The binder covers a patch of beta strands and adjoining loops on a putative periplasmic lipoprotein from Campylobacter (a DUF1425 domain). This surface mixes exposed leucines and isoleucines with polar and charged side chains, and one strand offers backbone groups for hydrogen bonding.

Target sequence: MKKLAMFLICAMLFGCAGNSDIVLGDNGYNSNLVSLEAIDRDIVQGINHRFNDLGLLEFQVILKSNSEMDVAYKVIWLDESGFELRNSIDESYKVLRLNANRQISINKLAQDKRAKSFKIYLTTKGL

Starting minibinder, 89 residues: DEEIEELLRNLTPEERREFHEVVQEYMDEFQQDLEPIQLFTKLYALFMEYIENGYDEEALRRLLRYIRRNRRRFRRFFRRFRRKIRRRQ

Predicted starting complex, target first:
């Protein structure tokens, strides 16, 4: 009985594993992935991340603000052991304009398979 | 295009990094359109398959076929990429 129920549960959990990578939406703020400074938490609508078909890490941060504002962001890629991977494109903050009540996203693609996780820093300080 | 094939066969390590940078720049430009993001993400995945398999000829053929199938959408991308690597010289 227990083995049959476990099969049914596992089949349901893997039923969407066909041609899709599992994208884990995080509608709640996750401080392990996002660090906010001088920014309203409500601006971050969600975070999605996955490994694509060739093992490259992708992530998406969804943003929406009630008012027009600029946000600076910086991405850190981490290896399997949690050490920072140096990457020239992600070494400095980049500025993104948010238009009032318009949802936009930051979409990032790892440079290679060494990237196993990430962290994104968002701030308005110094803008 | 034979020019794109020659370019892909002779990439330096710096030009490989520039390829990723241009892909990321294009993804940044299409922040509200999922289809272009997926298009350029697949381009880069096929590129990395080619690089990581030791410049494998079959991987290159798959990459070139994908580029040719989407040639209108990638024409501006490769024009920007060539300009960017030329400036670094």
């Amino acid at each position: 009985m227990k083995k049959l129920a476990m099969f049914l549960i596992c089949a349901m959990l893997f039923g969407c594993a066909g041609n899709s990578d599992i994208v884990l939406g995080d509608n709640g703020y996750n401080s392990n992935l996002v660090s906010l400074e001088a920014i309203d938490r409500d601006i971050v609508q969600g975070i999605n991340h996955r490994f694509n078909d060739l093992g490259l890490l992708e992530f998406q941060v969804i943003l929406k603000s009630n008012s027009e504002m600029d946000v600076a962001y910086k991405v850190i890629w981490l290896d399997e052991s949690g050490f920072e991977l140096r990457n020239s494109i992600d070494e400095s903050y980049k500025v993104l304009r948010l238009n009032a009540n318009r949802q936009i996203s930051i979409n990032k693609l790892a440079q290679d398979k060494r990237a196993k996780s990430f962290k994104i820093y968002l701030t308005t300080k110094g803008l | 295009d034979e020019e794109i094939e020659e370019l892909l066969r002779n990439l330096t390590p710096e030009e490989r990094r520039e390829f990723h940078e241009v892909v990321q720049e294009y993804m940044d430009e299409f922040q509200q359109d999922l289809e272009p993001i997926q298009l350029f993400t697949k381009l880069y995945a096929l590129f990395m398959e080619y690089i990581e398999n030791g410049y494998d000829e079959e991987a290159l053929r798959r990459l070139l076929r994908y580029i040719r199938r989407n040639r209108r959408r990638f024409r501006r991308f490769f024009r920007r990429f060539r300009r960017k690597i030329r400036r670094r010289q």

All the structures and effects on binding described here are computer predictions, and none comes from a measurement at the bench.

At the start, binder helix 2 lays H20, E21, Q24 and M27 against target I89 and the stretch from N107 to Q111. The following loop reaches target S105, and helix 3 runs across target N107, L109, L56 and L54 toward K113. Each design is compared with the parent sequence it is made from, meaning the best one so far, and its replacements carry forward only if it improves on that parent.

With M48L, predicted binding is weaker. The methionine in binder helix 3 rests against target L56 and D112, while the leucine design cannot be placed reliably on the target. Both residues are hydrophobic, so the shorter, branched leucine may lack the reach or flexibility this spot needs.

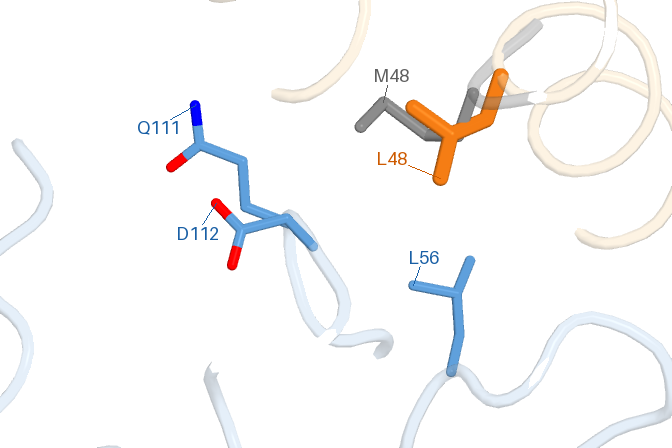
M48L beside target L56, Q111 and D112, with the old side chain in gray, the new one in orange and target residues in blue. In every panel, a dashed line is a polar contact in that particular model; only those that persist from model to model count as bonds in the text.

M27W makes the modelled interaction much weaker. Binder M27 extends from helix 2 onto target N107 and L109, and with tryptophan there is no dependable bound arrangement. A rigid double ring is probably too bulky for the space between helix and strand.

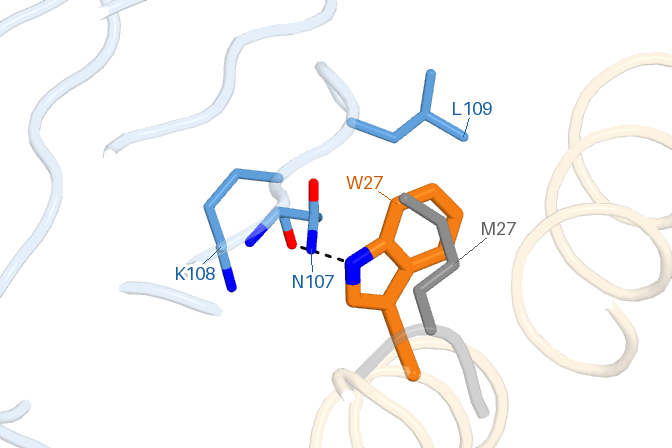
M27W with target N107, K108 and L109.

For H20K/E21N, predicted affinity is much lower. In the parent, binder H20 hydrogen bonds to the backbone of target L109 and leans on Q111, while binder E21 bonds to target S88 and touches I89. The new complex is too uncertain to read contacts from, and the loss cannot be assigned to either replacement.

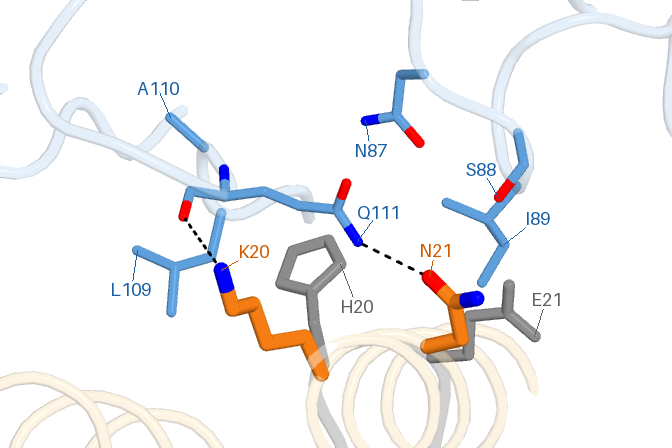
H20K/E21N with target N87, S88, I89, L109, A110 and Q111.

Q24M is computed to be strongly unfavorable. Binder Q24 lies against target I89 and K108 and hydrogen bonds to the backbone of N107 and L109. A glutamine amide can both donate and accept hydrogen bonds, which suits an exposed strand backbone. Methionine is similar in size but cannot do this, a likely reason why no convincing complex emerges.

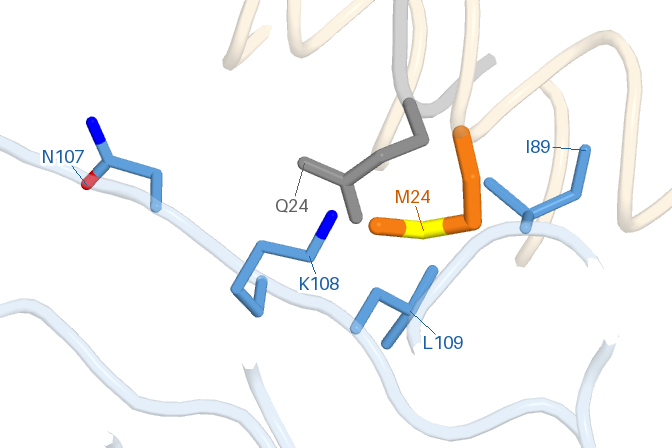
Q24M among target I89, N107, K108 and L109.

The pair Q24W/M27W gives much weaker predicted binding, with no trustworthy placement of the binder. It removes the amide that bonds to target N107 and L109 and puts two large rings on neighboring turns of helix 2. M27W is already damaging alone, so this design says little about Q24W itself.

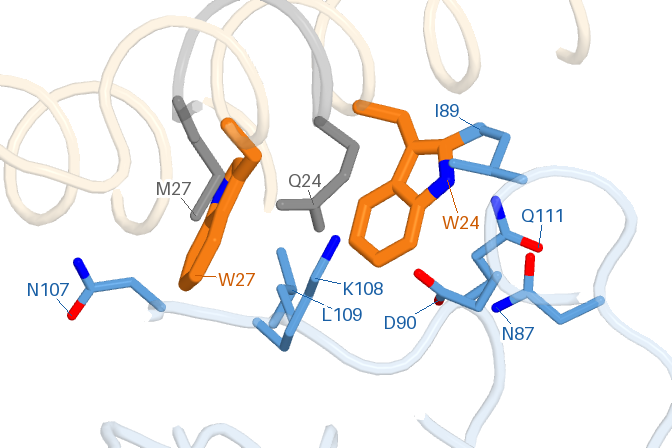
Q24W/M27W with target residues including I89, N107, K108 and L109.

E21R leaves predicted affinity about the same. Arginine keeps the contact with target I89 but loses the hydrogen bond to S88, and binder H20 picks up target A110. Since even a charge reversal is tolerated, E21 looks dispensable, which hints that H20K is the more harmful half of H20K/E21N.

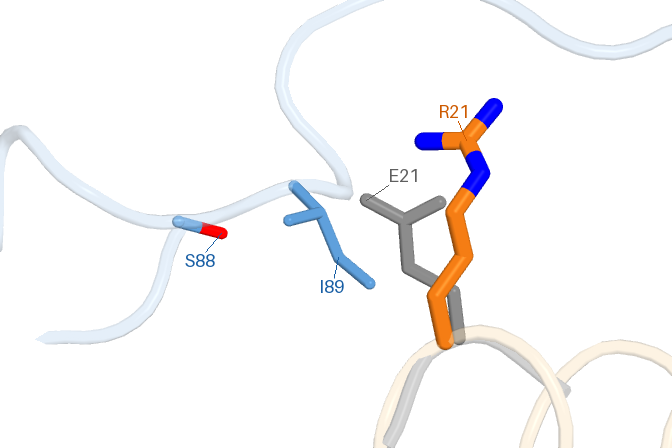
E21R next to target S88 and I89.

The modelled interaction gets much weaker with M27S/T41K. Both original side chains touch target L109, with binder M27 also meeting target N107 and binder T41 meeting target E58. Lysine could in principle pair with that glutamate, but no reliable complex supports the idea. Serine may leave a gap, lysine may crowd the interface, or both.

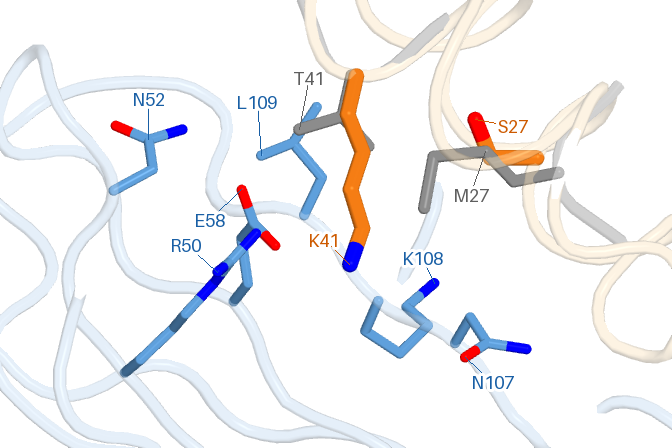
M27S/T41K laid onto the parent's pose, with target residues including E58, N107 and L109.

M27L is computed to be roughly neutral. Leucine only grazes target N107 and L109, where methionine sits snugly. Position 27 thus seems to accept a looser fit from a medium-sized hydrophobic residue far more readily than the bulk of tryptophan.

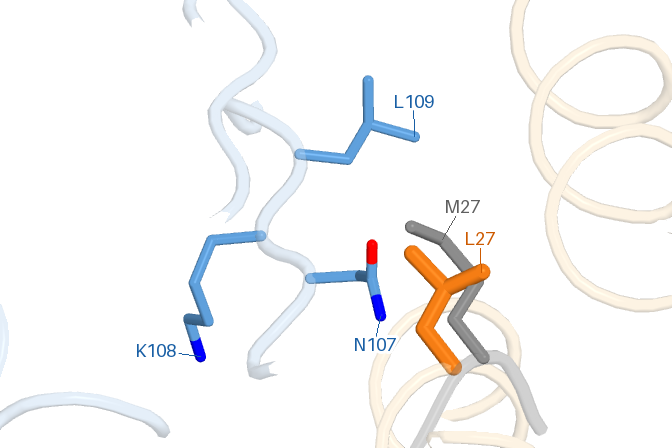
M27L facing target N107, K108 and L109.

Predicted binding hardly changes with R17Y/D28E. Both helix 2 positions start with only marginal contacts. Now the tyrosine lies on target Q111, and the longer acid forms salt bridges with target K94 and K108. Binder H20 also gains a contact, but binder E21, Y44 and M48 each give one up, so gains and losses may cancel. The starting design remains the parent sequence.

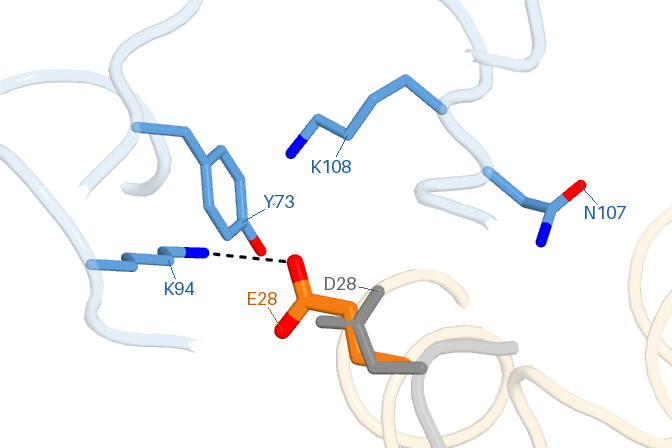
D28E with target Y73, K94, N107 and K108.

With E21R/E52M, predicted affinity is far lower. Binder E52, in helix 3, forms a salt bridge with target K113 that methionine cannot make, and the new design has no well-defined position on the target. Because E21R alone is neutral, suspicion falls on E52M, although the two could act together, as each removes a negative charge.

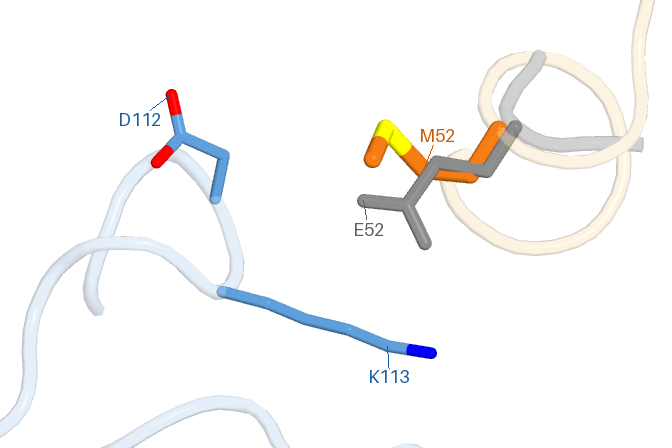
E52M laid onto the parent's pose, near target D112 and K113.

H20Y makes predicted binding much stronger. Like histidine, tyrosine hydrogen bonds to the backbone of target L109 and touches Q111, but it also nestles against I89, L109 and A110. The larger ring plausibly fills this hollow better while still supplying a polar group. This design becomes the parent sequence.

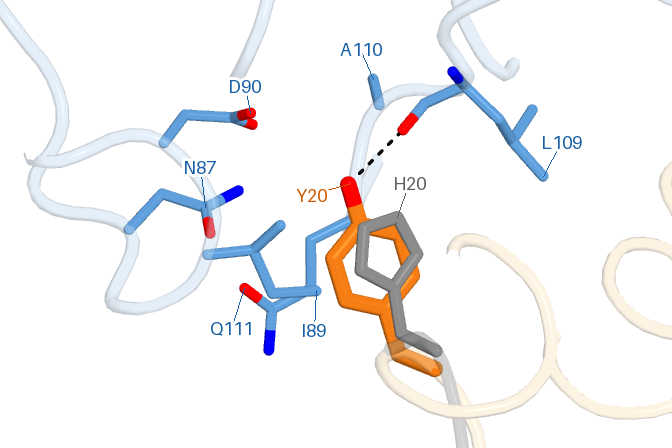
H20Y with target N87, I89, D90, L109, A110 and Q111.

Q32N/I37V has little effect on the modelled interaction and is not kept. Each side chain shrinks by one carbon, yet binder N32 in the loop still meets target I104, and binder V37 in helix 3 still meets target N107. The backbone hydrogen bond between binder Q31 and target S105 disappears without an evident net cost.

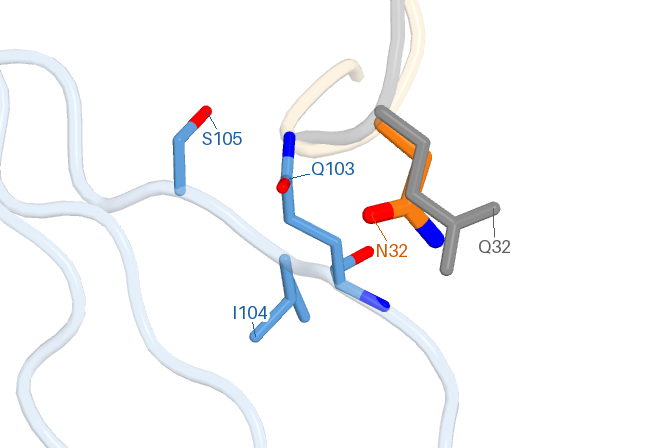
Q32N alongside target Q103, I104 and S105.

L34Q/A45S is computed to be favorable. Binder L34 only brushes target Q60 and N107, whereas glutamine hydrogen bonds to Q60 and S105. Further along helix 3, serine keeps alanine's contact with target L54 and adds a hydrogen bond to target N52, and binder L46 now reaches that leucine too. Both replacements give polar target residues a partner, and their contributions cannot be separated. Both join the parent sequence.

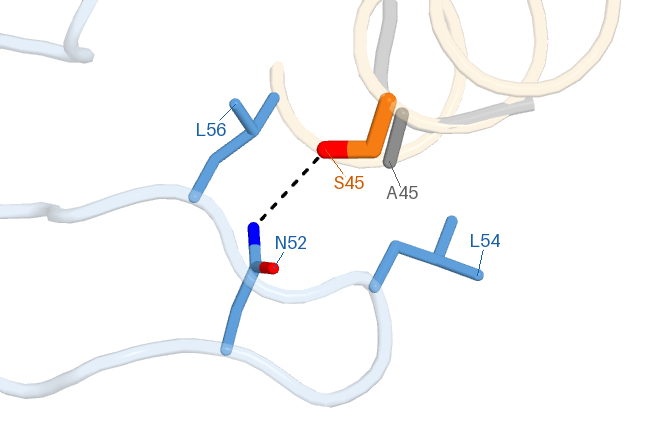
A45S with target N52, L54 and L56.

Predicted affinity is lower for I37M/E49Y. Methionine still touches target N107, and tyrosine covers target L54, which the glutamate hardly reaches. Nearby contacts rearrange: binder Q31 gains a backbone bond to target N107, but binder M27 loses that asparagine, and binder Q24 trades its bond to the N107 backbone for one to target K108. Disturbing this central cluster may outweigh the gains, though either replacement could be responsible.

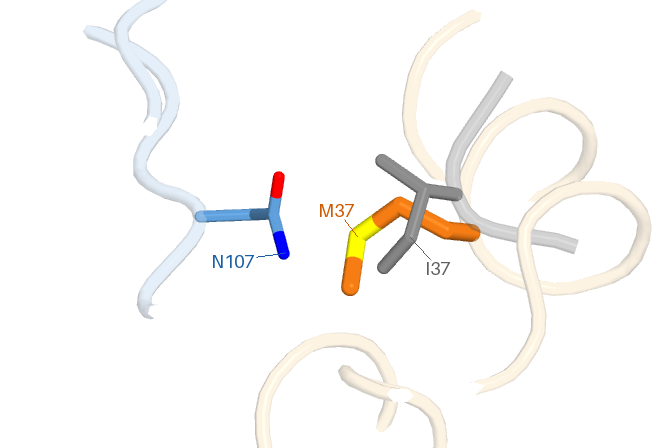
I37M beside target N107.

The modelled interaction gets stronger with Q32N/E49F. In the current parent, binder Q32 only skims the target, while asparagine hydrogen bonds to the backbone of target Q103 and rests on I104. Phenylalanine settles on target L54, a more natural partner for a hydrophobic ring than for a carboxylate, and binder D28 gains a salt bridge to target K94. Neither replacement is tested alone, so the credit belongs to the pair, and both carry forward.

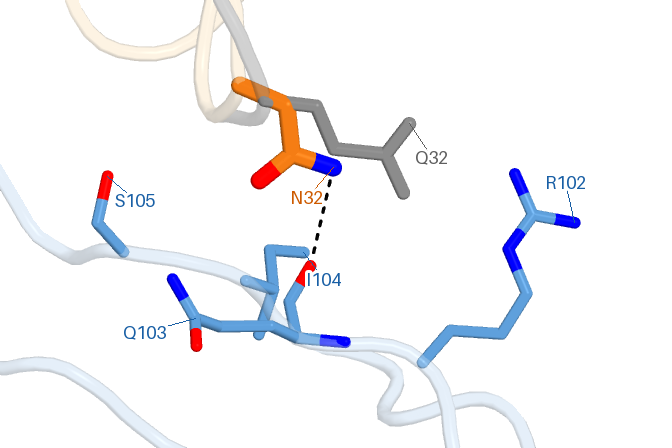
Q32N with target R102, Q103, I104 and S105.

Q31P gives weaker predicted binding. Proline preserves the loop's contact with target I104 and its backbone bond to S105, and even adds one to N107, but the binder shifts on the target. The contacts do not explain the loss; proline's rigidity may constrain the loop awkwardly.

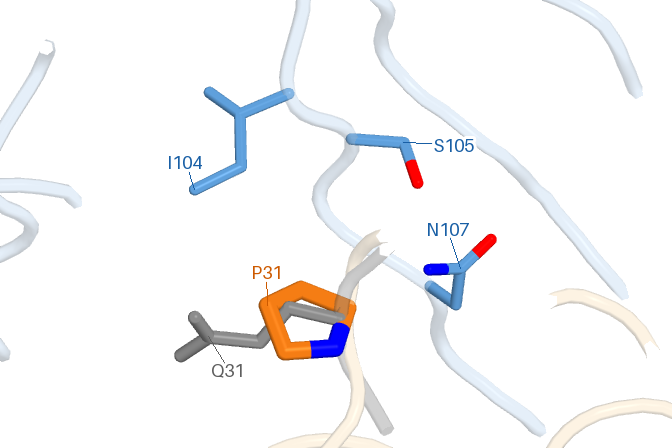
Q31P with target I104, S105 and N107, the old binder laid onto the new pose.

T41L is computed to be highly unfavorable. Leucine touches target E58 and L109 just as threonine does, but binder Y20 and M27 both lose their packing against L109, and the salt bridge from binder D28 to target K94 breaks. The larger side chain on helix 3 may act as a wedge that holds helix 2 off the surface.

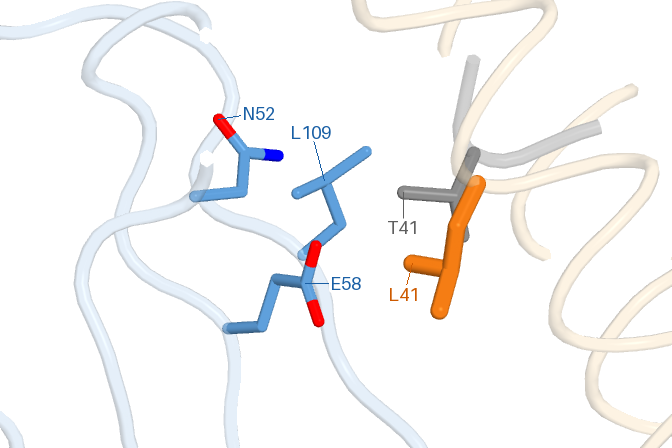
T41L with target N52, E58 and L109.

With I37G, predicted affinity is much lower. The isoleucine sits against target N107, and glycine makes no lasting contact. Valine is tolerated here within an earlier pair, so some trimming seems acceptable, but removing the side chain probably leaves a void and may also loosen helix 3.

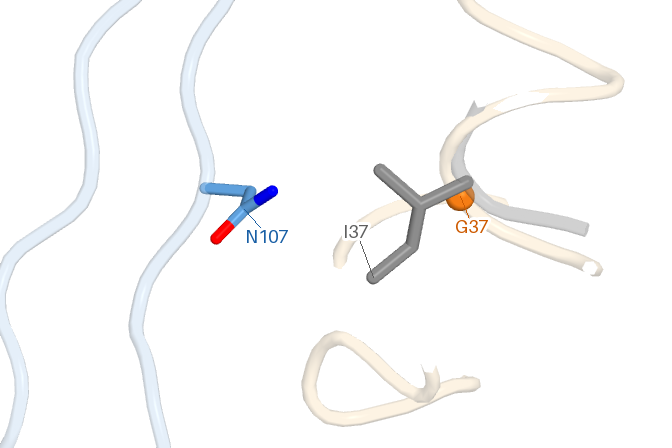
I37G opposite target N107.

E25Q makes the modelled interaction weaker. Neither residue at this helix 2 position stays in touch with the target. The binder shifts, with binder Q31 and N32 gaining hydrogen bonds to target N107 and S105 respectively, so the contacts offer no clear reason for the decline.

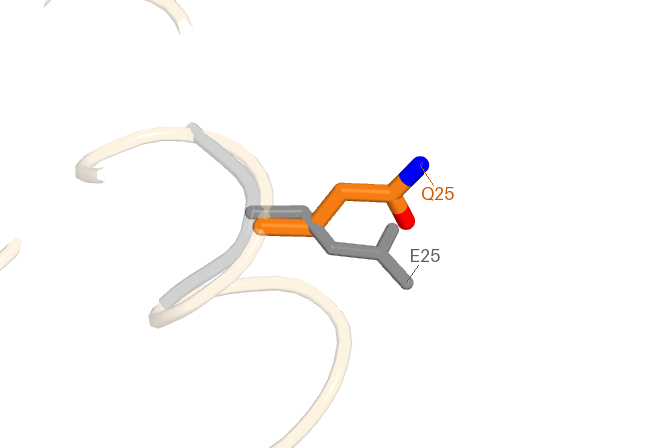
E25Q with the old binder laid onto the new pose and no target residue close enough to draw.

The best design overall carries H20Y/Q32N/L34Q/A45S/E49F. Its interface is confidently modelled, and its predicted binding is much stronger than that of the starting design.

Final sequence: DEEIEELLRNLTPEERREFYEVVQEYMDEFQNDQEPIQLFTKLYSLFMFYIENGYDEEALRRLLRYIRRNRRRFRRFFRRFRRKIRRRQ

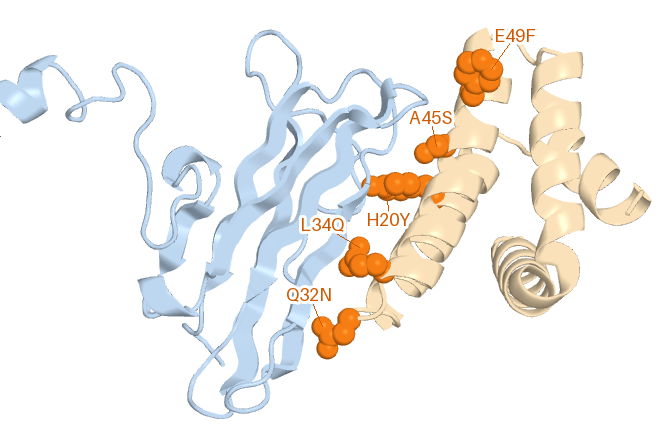
The whole final complex, with the target in pale blue, the binder in pale orange and side chains that differ from the start as orange spheres.

The predictions favor a binder that grips the target stretch from N107 to Q111 by both backbone hydrogen bonds and close packing. That means tyrosine at binder position 20, the only improvement isolated by a single replacement, and a glutamine amide at 24. Binder Y44 makes the same kind of dual contact, though it is never varied. Around these, size matters: methionine or leucine at 27, a branched aliphatic residue at 37, a compact threonine at 41 and a flexible methionine at 48.

Toward the edges, the favored design has asparagine at 32 against the target backbone, glutamine at 34, serine at 45 for target N52 and phenylalanine at 49 over target L54. These are supported only in pairs, and the hydrogen bonds of binder Q34 do not appear in the final interface. Glutamate at binder 52, beside target K113, looks worth keeping, while position 21 has more freedom.

The predictions argue against extra bulk at binder 27 or 41, losing the amide at 24, glycine at 37, proline at 31 and glutamine at 25. They also favor protecting the packing around target N107 and L109 over adding contacts elsewhere at its expense.